# Designing a minibinder for the Neisseria DNA polymerase III chi subunit

A tryptophan, with its broad double ring, stands on a helix of the chi subunit of Neisseria DNA polymerase III. It marks the site addressed by our 65-residue helical minibinder. Every structure here is a model, and every binding outcome is a prediction drawn from those models rather than a measurement.

Target sequence: MPKVTFYTHVDQIPLFTCRLIVRAIRDGGRVLVWSDSFGQVQELDKTLWQYEAESFVPHEVWTTEYPMPTDMPVLLAAGERIPEIAENMTVLNLSDDFWNAAPVLPERILEIVGSSLEELAEARGRFAAYRKSGFHIEHHGMGGRG

Starting binder: SLSPEEVDALFDEVVARLEKKGIYLTEVFKRILFKYLSEAKEIVVNEAFFQKIYNEYKKIQEAAQ

Predicted starting complex, target first:
Amino acid sequence: MPKVTFYTHVDQIPLFTCRLIVRAIRDGGRVLVWSDSFGQVQELDKTLWQYEAESFVPHEVWTTEYPMPTDMPVLLAAGERIPEIAENMTVLNLSDDFWNAAPVLPERILEIVGSSLEELAEARGRFAAYRKSGFHIEHHGMGGRG
Amino acid sequence: SLSPEEVDALFDEVVARLEKKGIYLTEVFKRILFKYLSEAKEIVVNEAFFQKIYNEYKKIQEAAQ
Repeated sequence: MPKVTFYTHVDQIPLFTCRLIVRAIRDGGRVLVWSDSFGQVQELDKTLWQYEAESFVPHEVWTTEYPMPTDMPVLLAAGERIPEIAENMTVLNLSDDFWNAAPVLPERILEIVGSSLEELAEARGRFAAYRKSGFHIEHHGMGGRG
Repeated sequence: SLSPEEVDALFDEVVARLEKKGIYLTEVFKRILFKYLSEAKEIVVNEAFFQKIYNEYKKIQEAAQ
């Protein structure tokens, strides 16, 4: 059963995402960052190399038409459909996709949500779906910390 | 950020230093190392830097087993 954490009212999504990635891989876990937008993936790819002096976070952009790379701790991807993933992954969701409907359920789902009314309303829809699926859910309002 | 010439020189230095210790990076890891050196805003070249590269490589190799 996945554990889900919602972070809402995040102001600087690229930087906050980078911090969450680093936290998530600390114990050798693998992370997929999933977006609706290839442009967001490109921006995050660059940000992840640059966001802190001397940071080195191994990662690749995954083109989901190709097999999932197995030797990177962090993958960044965008697409129309949720891809099949390896077991025991953490998914960091930047998209409107409902990860309770994924072909393979992640071990953990991290939901990063901005401050717009539209984003918050869409996130409430996912929250309700995850709750109905029986997932364990936590929520943190960031309030300018993100 | 580093010039292309500085990236090439530092990349070669990292690879050579690790090989001297018997550590041979995979081609996949060499690719991401090169991209990191090319994209990072600031790199401070010291012993901590080389140790960080080795530690990340070791984590990836251990996870692949």

That tryptophan is target W49, and nearby loops carry target F56, P58 and D71. Mutations always refer to the binder. Each design is compared with the parent sequence, the best so far, and only an improvement is carried forward.

## Helix 2 and its surroundings

Problem: What happens with K35R in helix 2 and K41A in the following loop?

Solution: The model finds binding about as likely as before. Arginine preserves lysine's salt bridge with target D45 and its packing on W49, as suits another long, positive side chain. Alanine still touches target Q50.

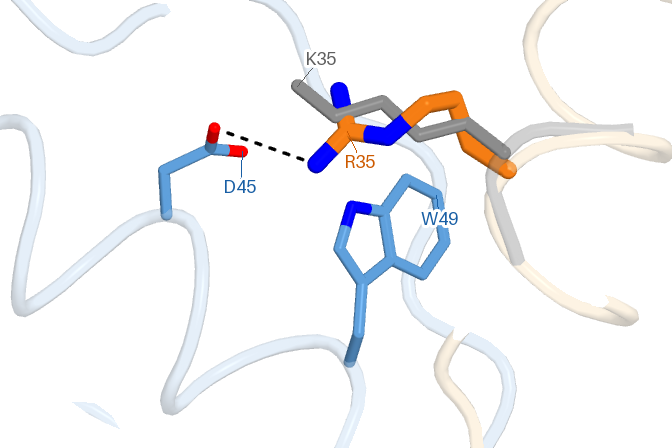
K35R beside target D45 and W49, with the old side chain gray, the new one orange and target residues blue. Here and below, any dashes link polar atoms that lie close in one sampled model; a bond that most other predictions lack is treated as absent in the text.

Problem: Suppose K35R comes with E56K in helix 3?

Solution: This is a far poorer predicted binder, with no reliable placement on the target. Binder E56 had rested against target F56 and P58. Since K35R was tolerated in the previous design, suspicion falls on the new lysine, though it is not tested alone.

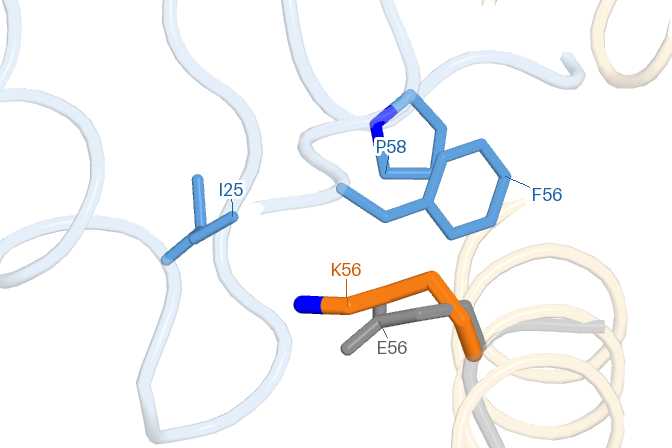
E56K, laid onto the earlier design's pose, with target I25, F56 and P58.

Problem: How do Y36H in helix 2 and V44Y in the loop fare?

Solution: The pair is predicted to destabilize the complex severely, leaving its arrangement uncertain. Binder Y36 had lain against target W49, S55 and F56, while V44 only grazed target E54. A smaller, more polar histidine may cover those aromatics poorly, but the bulky new tyrosine could also interfere.

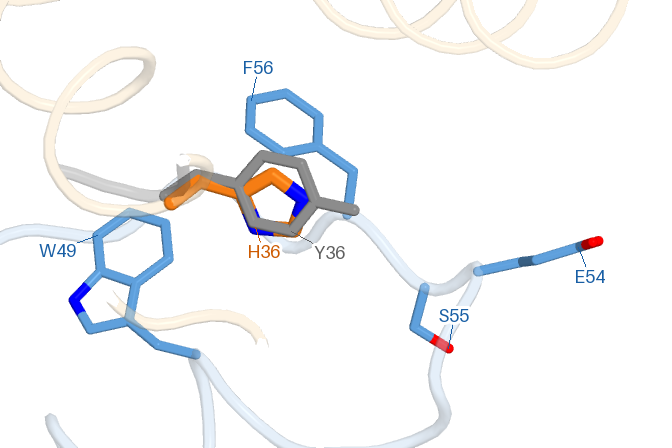
Y36H with target W49, E54, S55 and F56.

Problem: What about two smaller side chains in helix 2, V28S and I32V?

Solution: The result is a better predicted binder and becomes the parent sequence. Where valine hardly reached the target, serine donates a hydrogen bond to target D71. V32 keeps isoleucine's contacts with target W49, P58 and M72 and adds F56. Either change could account for the gain.

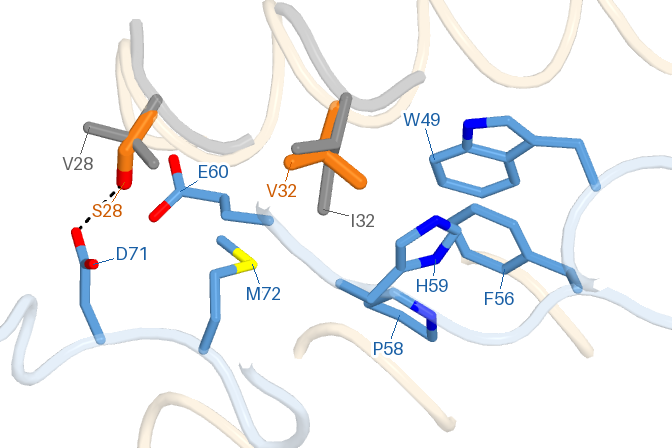
I32V and V28S with target W49, F56, P58, M72 and D71.

Problem: What does E39G do at the end of helix 2?

Solution: Binding becomes far less likely, by the model, and no dependable pose emerges. Binder E39 had packed on target W49 while its backbone hydrogen-bonded to Q50. Glycine removes the packing surface and probably loosens that backbone.

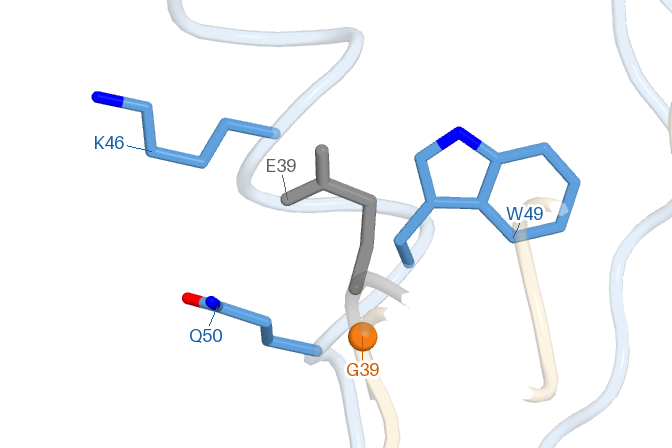
E39G with target K46, W49 and Q50.

Problem: And if helix 2 takes F29E and E39D?

Solution: We get a much poorer predicted binder, which the model cannot place with confidence. F29E puts a charge where a ring met target F56, and E39D shortens the side chain lying on target W49. Both are plausible liabilities.

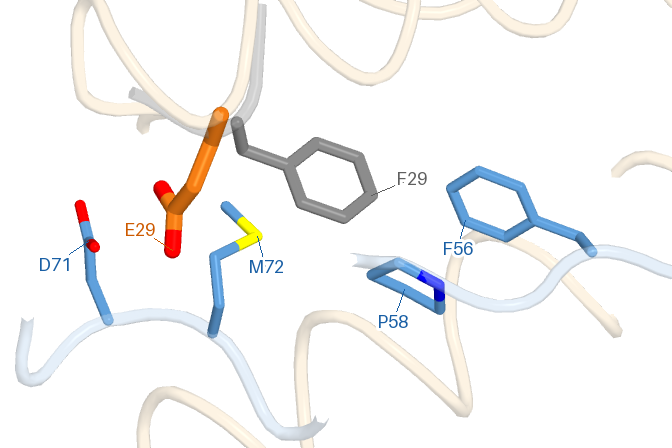
F29E with target F56, P58, D71 and M72.

## The loop and the adjoining helix

Problem: How does the complex respond to A40I and E42N in the loop?

Solution: Its predicted stability is essentially unchanged. Binder position 40 trades a glancing contact with target W49 for one with A53, and position 42 still just brushes target A53. Both seem too peripheral for these changes to matter.

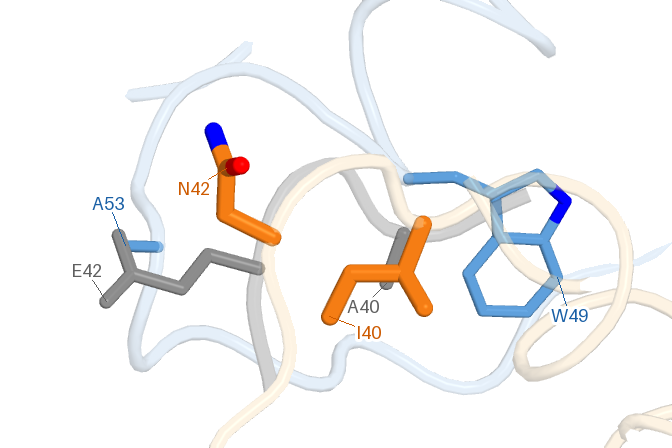
A40I and E42N with target W49 and A53.

Problem: What if K35R is paired with its helix neighbor F34R?

Solution: Together they are predicted to stabilize the complex, and both enter the parent sequence. R35 maintains the salt bridge to target D45 and the packing on W49, and binder V32 now touches target E60. Position 34 has no lasting target contact before or after, so the contacts leave the gain largely unexplained.

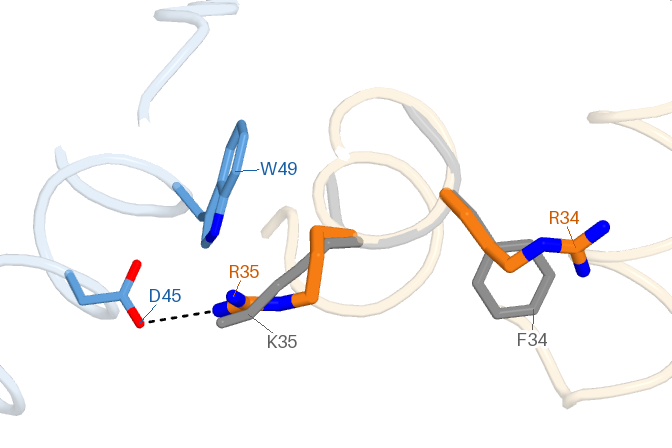
K35R and F34R with target D45 and W49.

Problem: What follows from S28V and E39D in helix 2, plus K41R in the loop?

Solution: This design is much less likely to bind, by the model. Valine touches target D71 but cannot supply serine's hydrogen bond, and binder V32 loses target E60. D39 retains glutamate's contacts, and position 41 stays marginal. The missing hydrogen bond is a reasonable suspect, without proof.

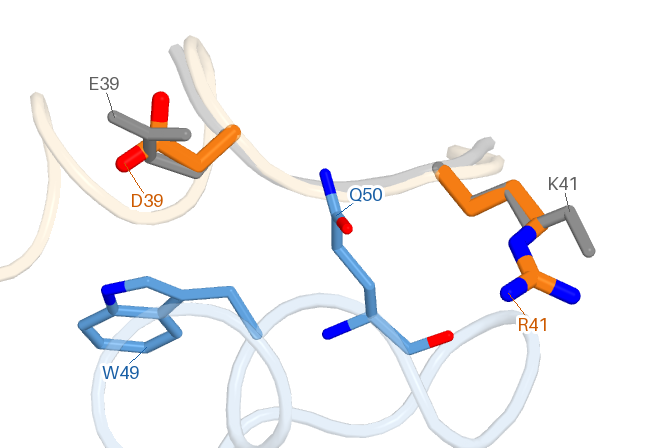
E39D and K41R with target W49 and Q50.

Problem: Consider R35P, K41R and, in helix 3, A63K. What should we expect?

Solution: They make a poorer predicted binder. Proline still meets target W49 but forfeits the D45 salt bridge and may distort helix 2, while binder V32 loses target P58. R41 now packs on target E52 and A53, and K63, like the alanine before it, only skims the target.

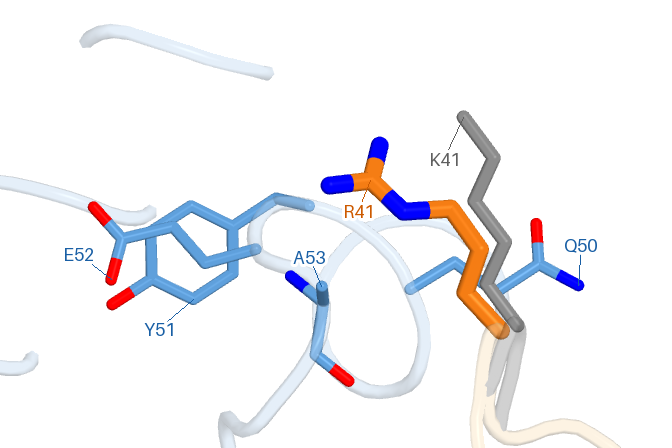
K41R with target Q50, Y51, E52 and A53.

Problem: Where do V32N in helix 2 and E42R in the loop take us?

Solution: The mutations are predicted to destabilize the complex. Valine had nestled among target W49, F56, P58, E60 and M72. Asparagine keeps only W49 and adds a hydrogen bond to the target H59 backbone, while binder R31 loses its salt bridge with target E60. Position 42 remains peripheral. A polar group may suit this mostly greasy hollow poorly.

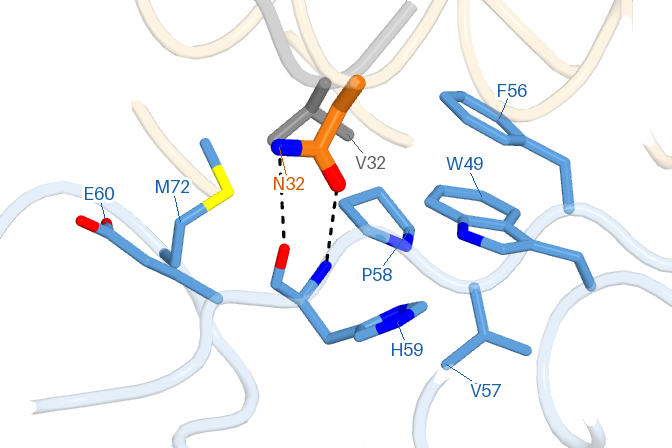
V32N with target W49, F56, P58, H59, E60 and M72.

## Helix 3 and the surface around target F56

Problem: E56D removes a single methylene group. What is the effect?

Solution: By the model, binding becomes far less likely. Glutamate had packed on target F56 and P58, whereas aspartate scarcely reaches F56. Binder K52 also loses its hydrogen bond to the target E54 backbone, although F29 and Y36 gain contacts. Aspartate probably holds its charge too near a nonpolar surface, and it favors helices less.

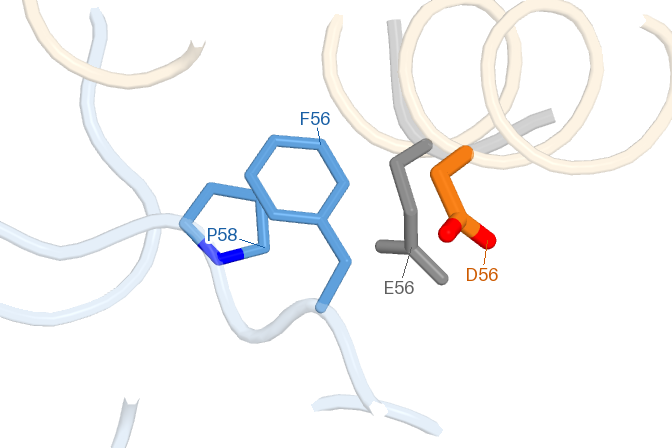
E56D with target F56 and P58.

Problem: What about E56W together with V32S?

Solution: The combination is a poorer predicted binder. Tryptophan spreads across target I25, F56, V57, P58 and P73 and hydrogen-bonds to the F56 backbone. Serine bonds to the target H59 backbone but gives up valine's packing on F56, E60 and M72. Binder K52 also leaves target F56. New contacts evidently guarantee nothing, though neither mutation can be blamed alone.

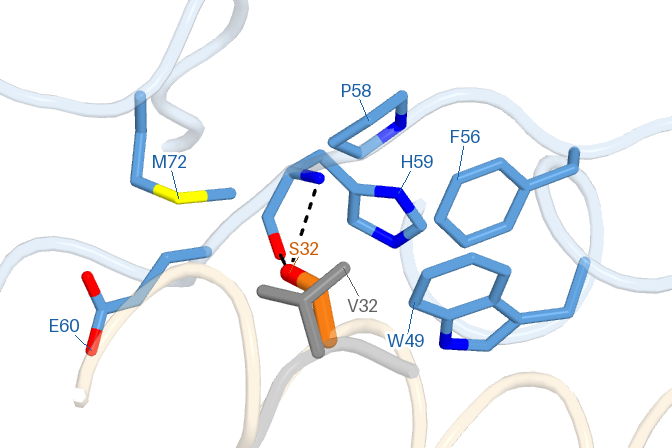
V32S with target W49, F56, P58, H59, E60 and M72.

Problem: How does I60M, farther along helix 3, compare?

Solution: Predicted binding stays about level. Methionine keeps target P73 and exchanges P58 for M72. Binder A64 gains target D71, while V32 loses target W49 and E60. Either hydrophobic side chain appears to fit.

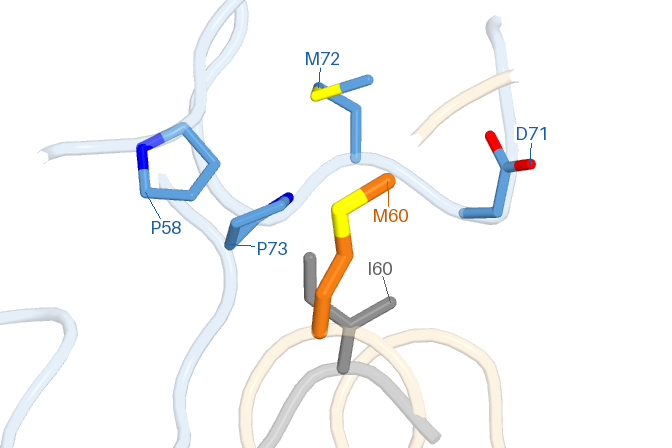
I60M with target P58, D71, M72 and P73.

Problem: Now take one mutation per helix: D12N, K30L and K52M. What results?

Solution: The design is more likely to bind, by the model, and becomes the parent sequence. Methionine drops lysine's hydrogen bond to the target E54 backbone but keeps packing on F56, whose ring may prefer an uncharged neighbor. Positions 12 and 30 make no persistent target contact, yet could contribute through the binder's fold.

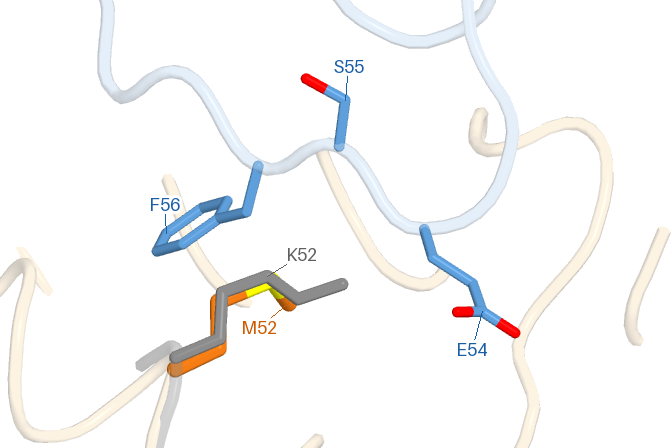
K52M with target E54, S55 and F56.

Problem: What do E39Q, K41R and the helix 3 mutation I53V do together?

Solution: They are predicted to destabilize the complex. Glutamine preserves the contacts with target W49 and Q50, and R41 settles on target A53. Valine only grazes target F56, where isoleucine had packed. That thinner coverage may be the cost, even though binder V32 gains target F56 and P58.

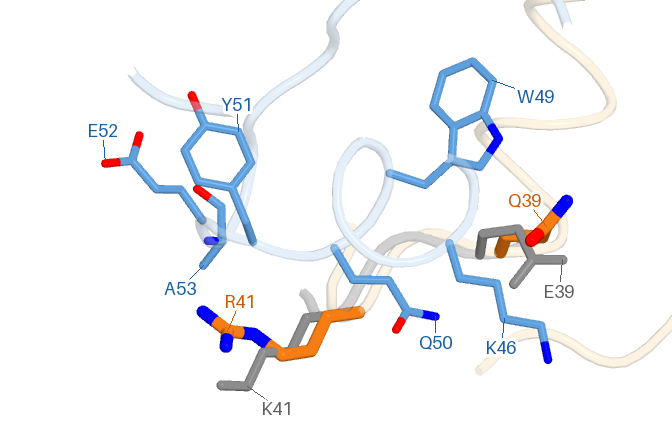
E39Q and K41R with target W49, Q50, E52 and A53.

Problem: What happens with E56A alone?

Solution: Alanine gives a better predicted binder and joins the parent sequence. It still packs on target F56 and P58. Binder K59 gains a hydrogen bond to the target I25 backbone, A63 reaches target R30, and V32 gains packing on target F56, while F29 and I60 lose target F56 and P73, respectively. A small, uncharged, helix-favoring residue may let helix 3 seat better.

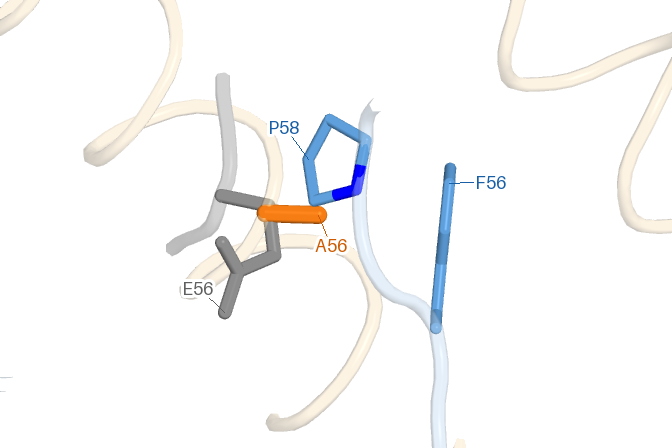
E56A with target F56 and P58.

## The flanks of the site

Problem: How does an aromatic ring fare in helix 2, as R35Y?

Solution: Binding is less likely, by the model. Tyrosine packs on target W49 as arginine did, but the salt bridge with D45 disappears. This isolated change suggests that the positive charge matters.

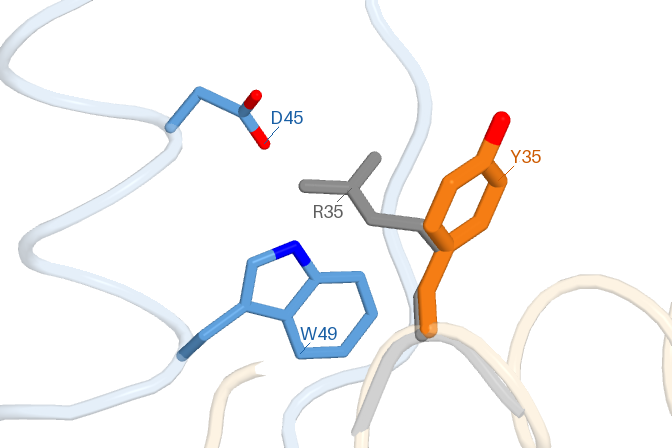
R35Y with target D45 and W49.

Problem: What does A64L do near the end of helix 3?

Solution: Leucine yields a poorer predicted binder. It touches target D71 just as alanine did, but binder A63 loses its own contact with that residue. The extra bulk may nudge the helix away.

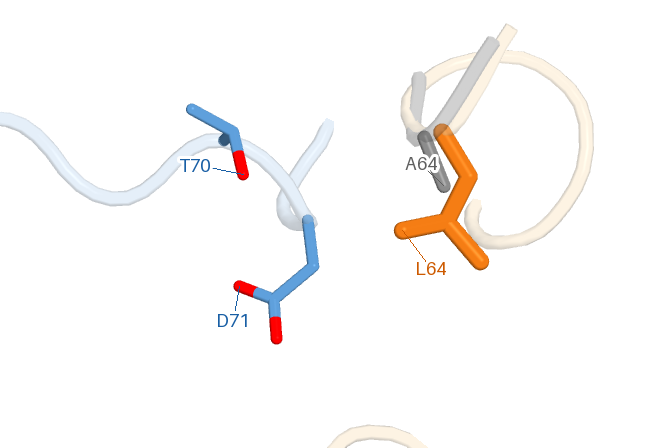
A64L with target T70 and D71.

## What the target asks of a binder

The best design carries D12N, V28S, K30L, I32V, F34R, K35R, K52M and E56A. It is a far better predicted binder than the start, with a confidently modeled interface.

Final binder: SLSPEEVDALFNEVVARLEKKGIYLTESFLRVLRRYLSEAKEIVVNEAFFQMIYNAYKKIQEAAQ

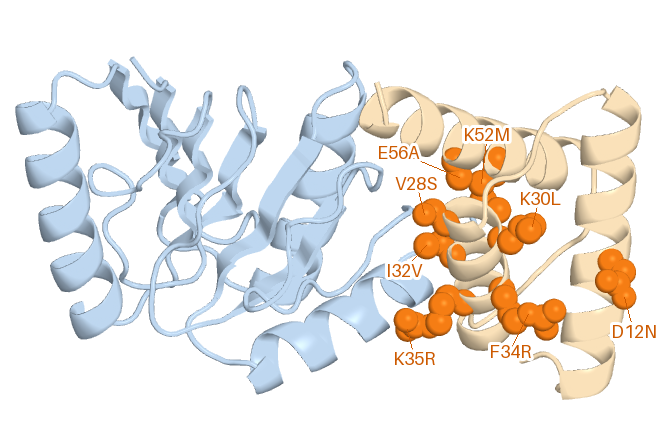
The whole final complex, with the target pale blue, the binder pale orange and side chains that differ from the start as orange spheres.

The predictions favor a nonpolar center over target F56, P58 and M72, supplied by binder V32, Y36, M52, I53, A56 and I60, with methionine also acceptable at 60. Over target W49, they favor Y36, E39 and a long, positive residue at 35 that also reaches target D45.

Polar contacts ring that center. Binder S28 hydrogen-bonds to target D71, R31 pairs with target E60, and K59 reaches the backbone of target I25 and R26. Alanines at binder positions 63 and 64 lie close against the target D71 loop.

The single mutations argue against glycine at 39, aspartate at 56, tyrosine at 35 and leucine at 64. Less certainly, since they come with other changes, the predictions also discourage polar residues at 32, lysine at 56, proline at 35, and smaller or more polar replacements at 29, 36, 39 and 53.